Antibody recognition of a bacterial CheW-like domain

The target was a bacterial protein containing a CheW-like domain, and the sequence used may represent just one domain of it. The site centred on a strand near its C-terminus, together with neighbouring strands, loops and part of a helix. The binder was an antibody Fv.

Target sequence: MAQQYMPQQKTRTALVLFLKGVATPLLLYFDNPQAVYLEMKQLMKNPSPVLVEKEANGPVKKIAFVSTQISGVVLQDEVYV

Starting design: VH: QVQLVQSGAEVKKPGSSVKVSCKASGGISNNLNISWVRQAPGQGLEWMGWIYDGLGKTNYAQKFQGRVIITADESSNTAYMELNSLKSEDTAVYYCAKSVFVRESPDDPNPSYVLHIWGQGTMVTVSS VL: DIVLTQTPLSLPVSLGDQASISCRSSQSISIDNIFSGLHWYLQKPGQSPKLLIYKASNRASGVPDRFSGSGSGTDFTLKISRVEAEDLGVYFCSQYEFFKSMTFGAGTKLELK

Predicted complex (target, then binder):
């Protein structure tokens, strides 16, 4: 009996980046998303603005933004279906 | 493989509270982005609320505002749903479900946000 | 809040029949971005719901091609070209608004005559 509707699970993690004044969050992909997540949280604690530049693996290939513009960051699981 | 395992069935009296747990395993991120959905016997699905643990944000359906509390414990990778002031109409199966982005390929610029991974459900029976 | 109205609520069929299920929303639902969408779930007896169709027309992995979804705006349809026994259960349409809310239709029970 086939197990219909049991998808093959391939996964990765999106880093969802929320920027102040921008209604639409960005979906970013990195080789080590947890390290980038921690880096972003550390930058959010620092009131001094710095330019953050990242190369990424997904549809967004490069991004630059000012660290004080980060309003949130989430790691979000992604499944290929 | 990401899996959600819920706590066992509960029998409760009217006026009491229930707290259902939902432990995630097999995920890469460990962030708990969980929705709670209930289903009364013979009825449809009813969304109760969600938590985005990484942002410390929750949102509840208006019907449950004031009675439901959704929390998460990142250290144990477990989400909780507490429903207070129970009534007989709260008898239902309570599901946790993990929202994920789904896409056909890595290059699809527009993934969809869906409840793709569901716990097994927890039956909560409210009776005197 | 967006209200989803499914018709019919019960759909008795014989195996091999075509089946068609409608989901109408109270507001237009965008399917061209990541921030909203219309999805279909199947719940078989005694099981948790499982994703069937996402973004109105995309089959989830492992879903047979006898299932097709269509629609835009406020009117969405799920079709099964030849119902098999494993397709029996309750079908729910669902919509989401990212970081806001989700809603479900009342469900359509696909059952044998």
């Amino acid at each position: 009996m086939a197990q219909q509707y049991m998808p093959q699970q391939k996964t990765r993690t999106a880093l969802v980046l929320f920027l102040k004044g921008v209604a639409t969050p960005l979906l970013l992909y990195f080789d080590n998303p947890q390290a980038v997540y921690l880096e972003m949280k550390q930058l959010m604690k620092n009131p001094s603005p710095v330019l953050v530049e990242k190369e990424a693996n997904g549809p967004v290939k490069k991004i630059a933004f000012v660290s004080t513009q980060i309003s949130g960051v989430v790691l979000q699981d992604e499944v290929y279906v | 493989q990401v899996q959600l395992v819920q706590s066992g069935a509960e029998v409760k009296k009217p006026g009491s509270s229930v707290k259902v747990s939902c432990k995630a395993s097999g995920g890469i991120s460990n962030n708990l982005n969980i929705s709670w959905v209930r289903q009364a016997p013979g009825q449809g699905l009813e969304w109760m609320g969600w938590i985005y643990d990484g942002l410390g944000k929750t949102n509840y359906a208006q019907k449950f505002q004031g009675r439901v509390i959704i929390t998460a414990d990142e250290s144990s990778n477990t989400a909780y749903m507490e429903l207070n002031s129970l009534k007989s109409e709260d008898t239902a199966v309570y599901y946790c479900a993990k929202s994920v982005f789904v896409r056909e390929s890595p290059d699809d610029p527009n993934p969809s946000y869906v409840l793709h991974i569901w716990g097994q459900g927890t039956m909560v029976t409210v009776s005197s | 809040d967006i209200v989803l109205t499914q018709t019919p609520l019960s759909l008795p069929v014989s195996l091999g029949d075509q089946a068609s299920i409608s989901c109408r929303s109270s507001q237009s639902i965008s399917i061209d971005n990541i921030f909203s969408g219309l999805h279909w779930y199947l719940q078989k007896p005694g099981q948790s719901p499982k994703l069937l169709i996402y973004k109105a027309s995309n089959r989830a992995s492992g879903v047979p091609d006898r299932f097709s979804g269509s629609g835009s705006g406020t009117d969405f349809t799920l079709k099964i070209s030849r119902v098999e026994a494993e397709d029996l259960g309750v079908y729910f349409c669902s919509q989401y608004e990212f970081f806001k809310s989700m809603t479900f239709g009342a469900g359509t029970k696909l059952e044998l005559k």

All structures and outcomes here came from a prediction model, and real binding may differ. Numbering is sequential along each chain rather than by an antibody scheme. Antibody residues are marked heavy or light, and unmarked residues belong to the target.

At the start, heavy CDR3 ran along the target strand, pairing backbones with D77, V79 and V81. Heavy CDR1 and CDR2 lay near V74 to D77, while light CDR1 touched T24, P25 and L27.

1. Heavy N30T and N31H, both in CDR1, were predicted to improve binding. Heavy N30 had made no stable contact, whereas threonine nestled against L75, Q76 and D77 and hydrogen-bonded to D77. Heavy N31 had only rested on L75. Histidine paired backbones with that residue, lay against Y37 and V74, and hydrogen-bonded to Y37. Both new side chains combine a packing surface with a polar group, which probably suited this mixed patch. The pair became the current lead.

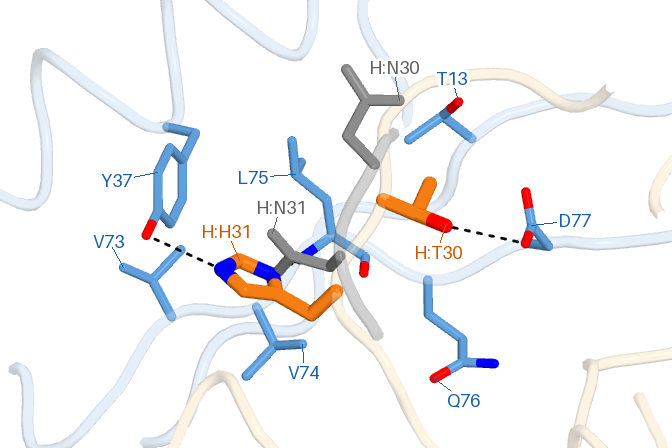
Heavy N30T and N31H near Y37 and V73 to D77, with old side chains gray, new ones orange and target residues blue. Dashes in these pictures mark polar contacts in a single prediction; some don't hold up in repeat predictions, and the text doesn't count them.

2. With heavy I28T and E104R, predicted affinity increased greatly, and both edits were kept. Threonine only grazed T13 and D77, where isoleucine had leaned on D77, and heavy 104 remained peripheral. Nearby, heavy R103 gained packing against Y29 and P59. Removing a greasy group beside a carboxylate may have helped, but the contacts did not explain so large a gain.

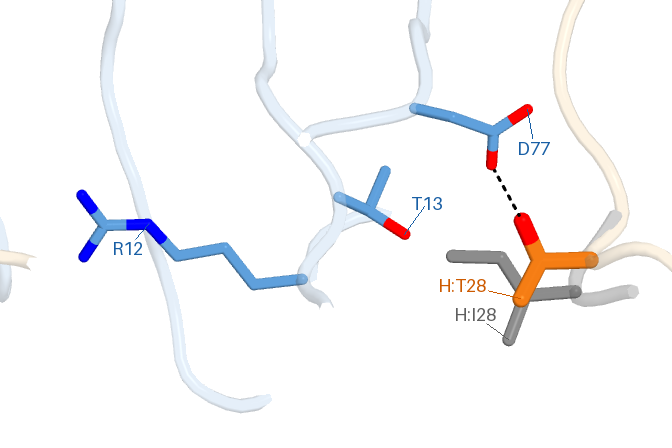
Heavy I28T beside R12, T13 and D77.

3. Heavy H31D with light F99T was far inferior to the current lead by the score. Aspartate kept a hydrogen bond to the L75 backbone but gave up Y37, V74 and the backbone pairing. In light CDR3, threonine lost the contact that phenylalanine had made with F18. Both edits traded a ring for a small polar group, plausibly leaving hydrophobic surface uncovered.

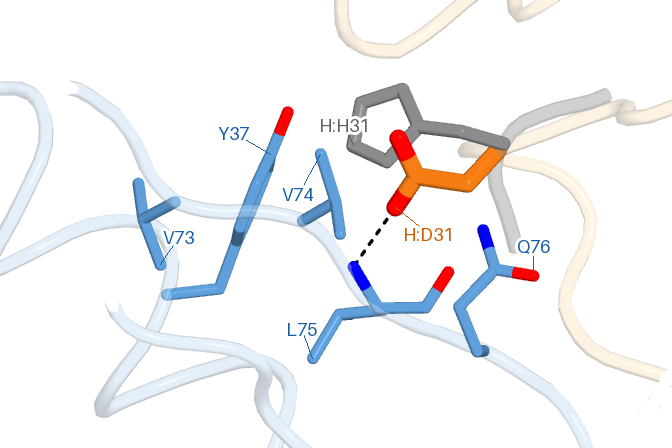
Heavy H31D with Y37 and V73 to Q76.

4. Heavy G54L and R103I made the antibody much less likely to bind, by the model. No reliable complex emerged. Heavy R103 had formed a salt bridge with E78 and a hydrogen bond to Y29, neither possible for an isoleucine side chain. Leucine might also have crowded the CDR2 loop, where glycine had skimmed V74.

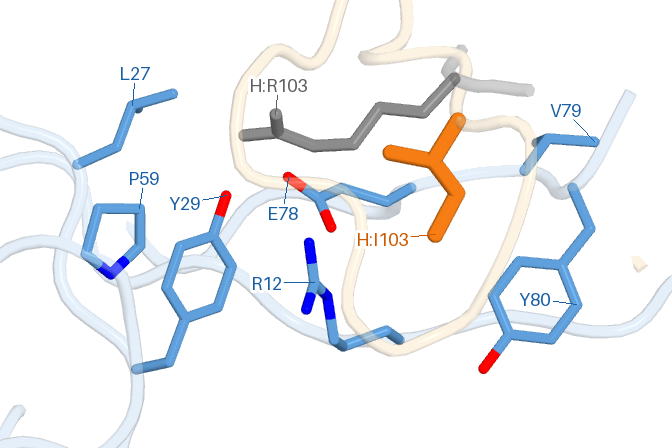
Heavy R103I among R12, Y29, P59 and E78.

5. Heavy H31N and R104D were expected to reduce affinity. Asparagine preserved the hydrogen bonds of histidine but not its packing on Y37. Heavy 104 stayed marginal, although heavy R103 lost its packing against Y29 and P59. The missing ring, or the added negative charge on a loop facing E78, could have been responsible.

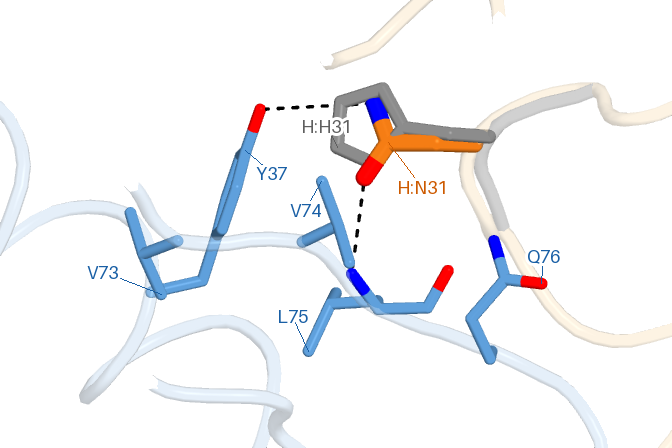
Heavy H31N facing Y37, V74 and L75.

6. Predicted affinity decreased with heavy H31F, K98L and R104M plus light F35N. Phenylalanine covered Y37 and V74 without the hydrogen bonds of histidine, suggesting that a ring alone was insufficient. Leucine abolished the heavy K98 salt bridge to D77, and methionine remained at the fringe. Light N35 exchanged packing on T24 and P25 for a hydrogen bond to T24.

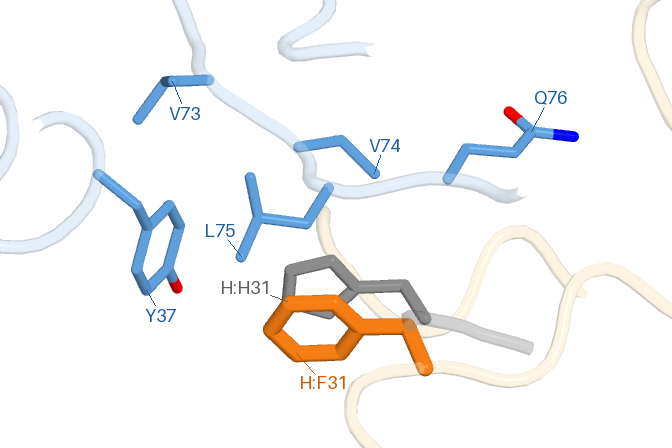
Heavy H31F against Y37 and V74.

7. Heavy T30N and H31N, restoring both starting residues, were predicted to impair binding severely. Heavy N30 left L75 to D77 and merely brushed Q34. Heavy N31 held only L75, missing the Y37 bond and backbone pairing it had managed in round 5. Threonine at heavy 30 therefore seemed to help position its neighbour.

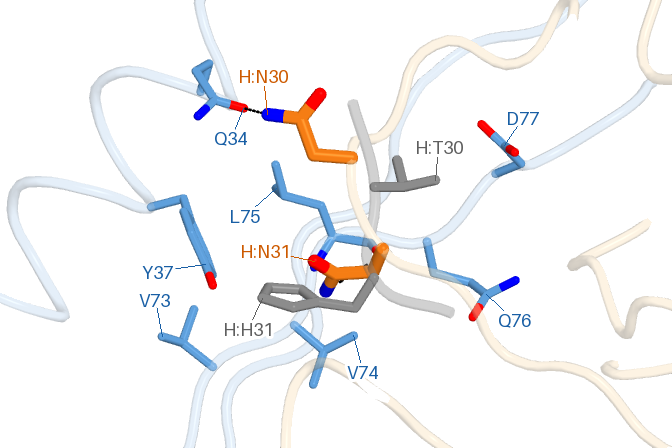
Heavy T30N and H31N near Q34, Y37 and V73 to D77.

8. A design carrying heavy S29K, V102I and V114A with light F35W was superior by the score. Heavy K29 hydrogen-bonded to Q34 through its backbone, where serine had hardly made contact. Heavy I102 settled more fully on V79 than valine had, and tryptophan covered T24 and P25 as phenylalanine had done. Heavy 114 made no lasting contact either way. Heavy H116 also engaged Q9 and V79, while heavy R103 lost its backbone pairing with V81. Larger nonpolar surfaces may have helped, though no edit was isolated. All four passed into the current lead.

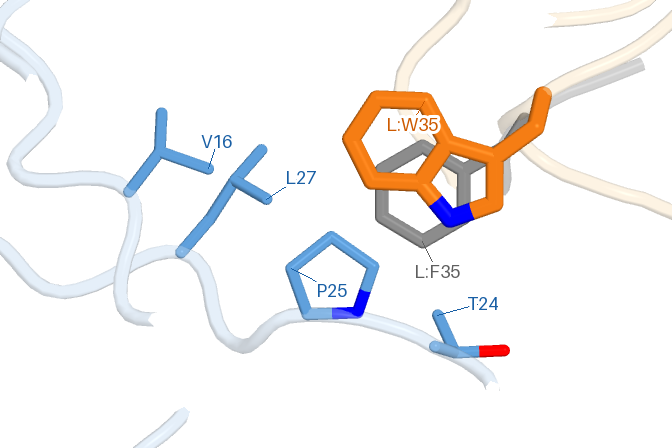
Light F35W beside V16, T24, P25 and L27.

9. After heavy G56D and D107S, the model rated the antibody less likely to bind. Heavy 56 had no persistent contact before or after. In CDR3, heavy D107 had formed a salt bridge with K61, whereas neutral serine only grazed P59. Loss of that charge pair was the likeliest explanation.

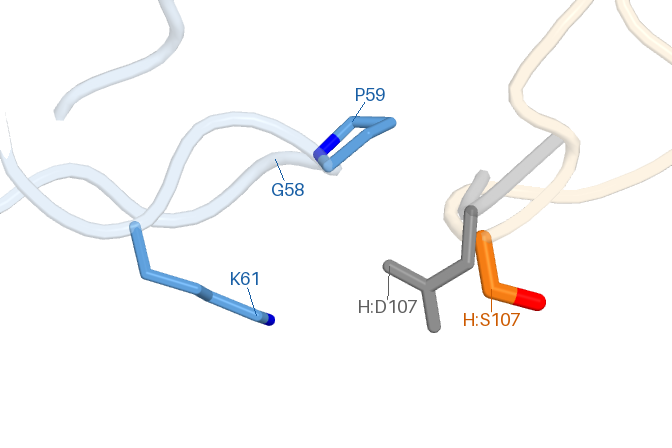
Heavy D107S near G58, P59 and K61.

10. Heavy T30R, H31F, F101Y and D108I were expected to reduce affinity sharply. The model could not place the antibody with confidence. The edits disturbed both CDR1 contacts and heavy F101, which had sat against V16, L27, Q76 and E78. Heavy D108 had been peripheral. With so much changed, no single cause could be assigned.

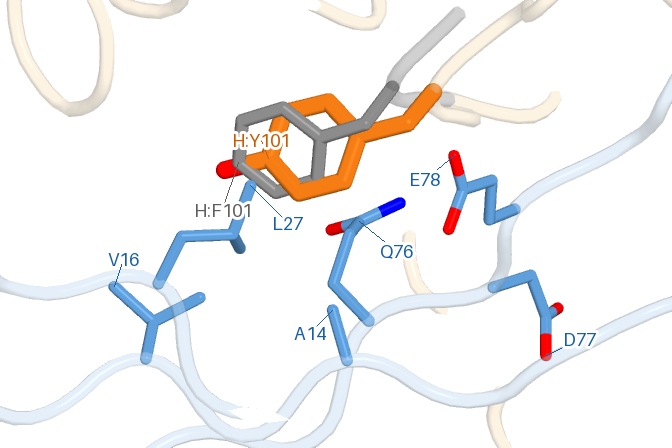
Heavy F101Y among A14, V16, L27 and Q76 to E78.

11. Heavy N33L and Y52L were predicted to impair binding. Heavy 33 only skimmed Q76 in either form, and heavy L52 gained a contact with V74 where tyrosine had held none steadily. Heavy I102 shifted from V79 to V81. These contacts offered no clear explanation, although both edits removed polar groups near Q76.

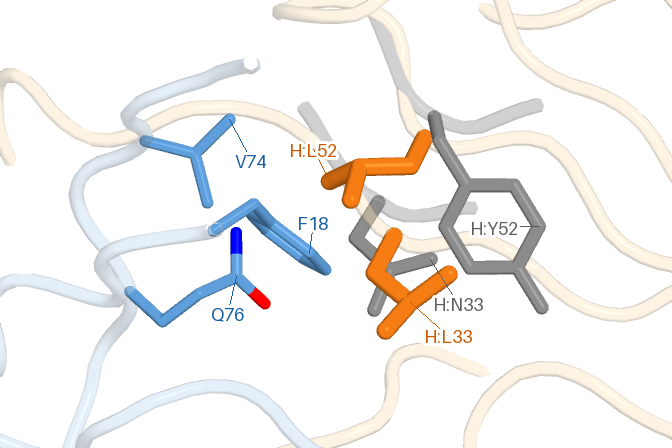
Heavy N33L and Y52L with F18, V74 and Q76.

12. Predicted affinity fell steeply with heavy T30E and D107V. Glutamate hydrogen-bonded to the D77 backbone but lost L75 and brought a negative charge close to the D77 carboxylate. Valine could not maintain the salt bridge to K61. Repulsion at one end of the site and lost attraction at the other probably combined.

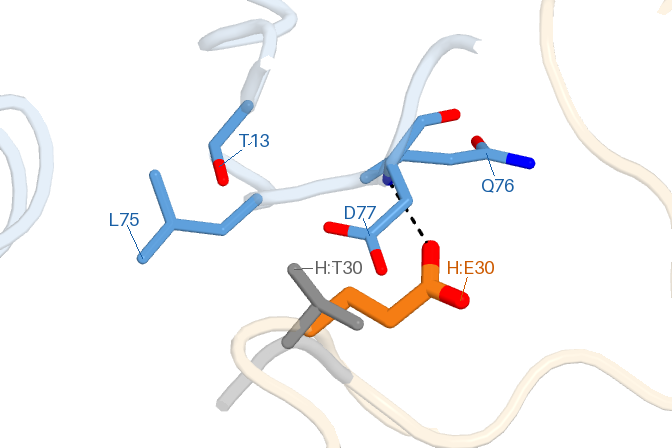
Heavy T30E beside T13 and L75 to D77.

13. Heavy D108E with Y113F proved far inferior by the score. Phenylalanine lacked the hydroxyl through which heavy Y113 had presumably bonded to Q76, and heavy E108 lost a faint contact with P59. Heavy Y52 and S99 picked up hydrogen bonds to Q76, apparently without compensating, and heavy R103 no longer lay against Y29 and P59.

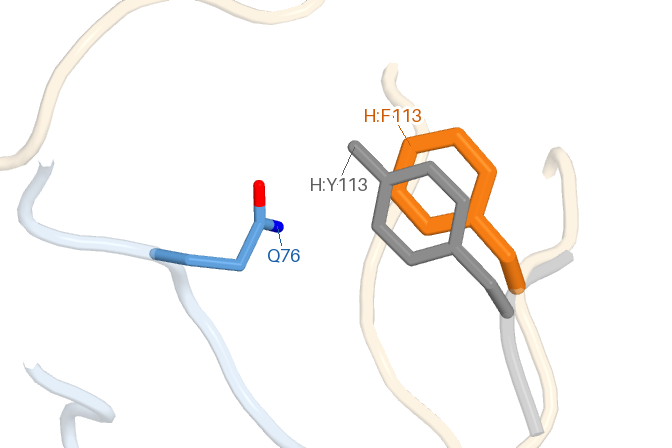
Heavy Y113F next to Q76.

14. Heavy F101Y and P109Y left the antibody far less likely to bind, by the model. As in round 10, tyrosine at heavy 101 coincided with an unresolved binding mode, suggesting that its hydroxyl fitted poorly by V16 and L27. Heavy P109 had scarcely met P59, but replacing it could have loosened the CDR3 loop.

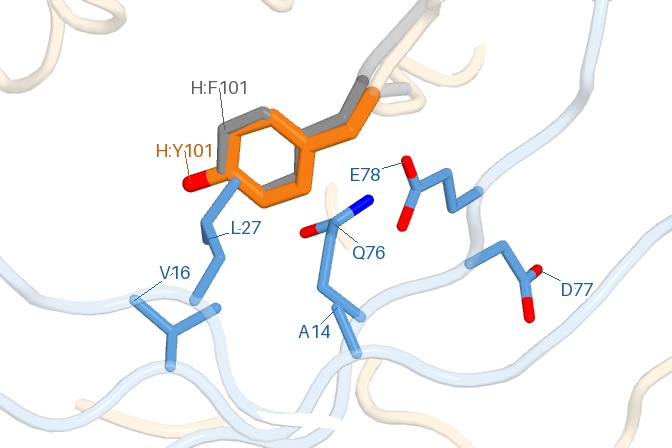
Heavy F101Y with A14, V16, L27 and E78.

15. Heavy Y113F and light I34E were predicted to impair binding greatly. Heavy F113 rested on Q76, again without the hydrogen bond. Light I34 had packed against L27, which glutamate only brushed. A carboxylate was probably a poor partner for this nonpolar surface.

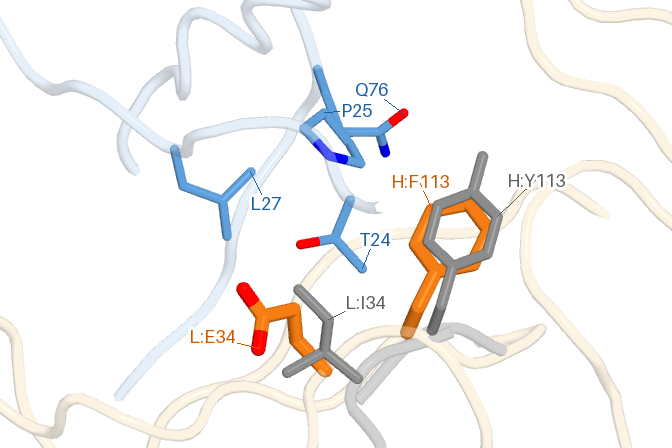
Heavy Y113F and light I34E near Q76, T24, P25 and L27.

16. Heavy T28N with light W35V was expected to reduce affinity. Asparagine formed hydrogen bonds to T11 and D77, where threonine had made only glancing contact. Valine kept T24 but did not reach P25, and heavy H116 lost its bond to Q9. The new polar contacts seemingly did not offset the losses.

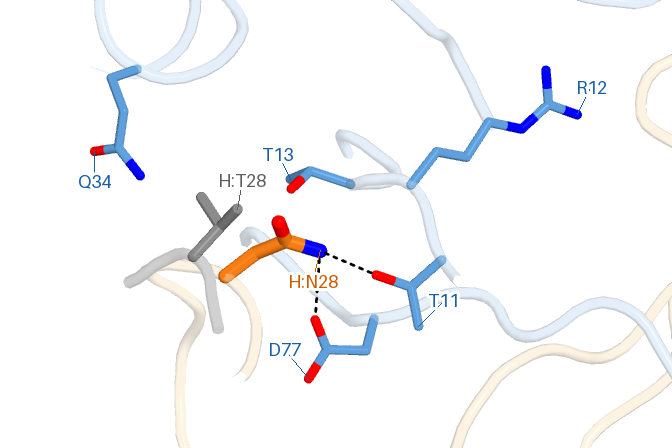
Heavy T28N among T11, T13, Q34 and D77.

17. With heavy D107N and light F98H, predicted affinity decreased markedly. Asparagine still reached K61, but through a hydrogen bond instead of a salt bridge, again pointing to the value of the charge. Light 98 had no stable target contact in either form, yet light W35 lost T24, so an indirect effect was also possible.

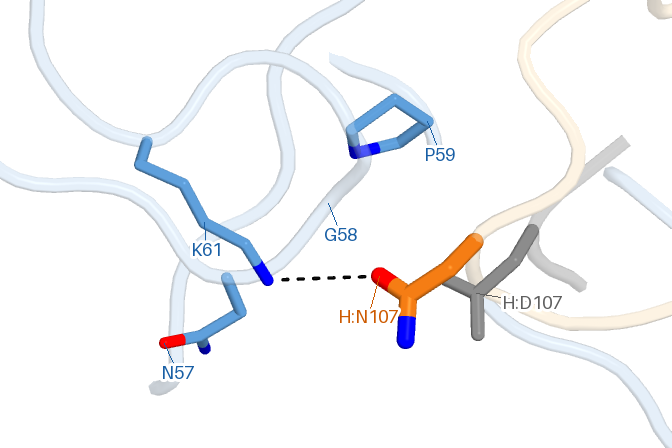
Heavy D107N beside N57 to P59 and K61.

18. Heavy H31N and light W35F were far inferior by the score. Asparagine again kept the hydrogen bonds while losing packing on Y37, and phenylalanine held T24 but not P25. Further away, heavy R103 lost packing on Y29 and P59, and the salt bridge from heavy D107 to K61 broke. The smaller side chains may have altered how the whole antibody sat.

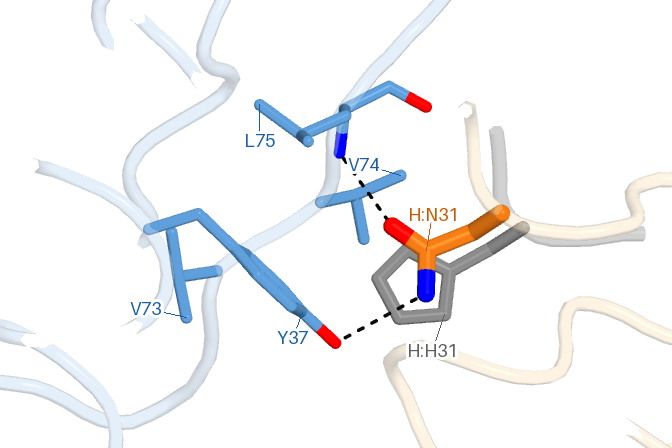
Heavy H31N with Y37 and V73 to L75.

The best design was the lead from round 8, which was far superior to the start by the score and had a confidently modelled interface. It carried heavy I28T, S29K, N30T, N31H, V102I, E104R and V114A, and light F35W.

Final design: VH: QVQLVQSGAEVKKPGSSVKVSCKASGGTKTHLNISWVRQAPGQGLEWMGWIYDGLGKTNYAQKFQGRVIITADESSNTAYMELNSLKSEDTAVYYCAKSVFIRRSPDDPNPSYALHIWGQGTMVTVSS VL: DIVLTQTPLSLPVSLGDQASISCRSSQSISIDNIWSGLHWYLQKPGQSPKLLIYKASNRASGVPDRFSGSGSGTDFTLKISRVEAEDLGVYFCSQYEFFKSMTFGAGTKLELK

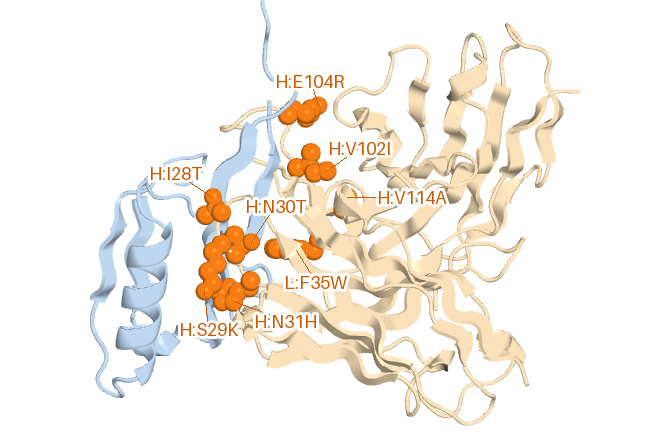
The final complex, with the target pale blue, the antibody pale orange and side chains that differ from the start as orange spheres.

Because edits always came in groups, preferences at single positions remained inferences. The predictions favored backbone pairing along the target strand, through heavy H31 at L75 and heavy F101 and R103 at D77 and V79. They favored compact, neutral threonine at heavy 30, a ring capable of hydrogen bonding at heavy 31, and phenylalanine at heavy 101. Around this core they favored complementary charges, with heavy K98 facing D77, heavy R103 facing E78 and heavy D107 facing K61, plus the heavy Y113 hydroxyl for Q76. Nonpolar surfaces were best covered by light I34 on L27, light W35 on T24 and P25, and light F99 on F18. The changes to avoid, by the model, were acidic residues at heavy 30, heavy 31 or light 34, tyrosine at heavy 101, neutralised salt bridges, and smaller side chains in place of the contacting rings.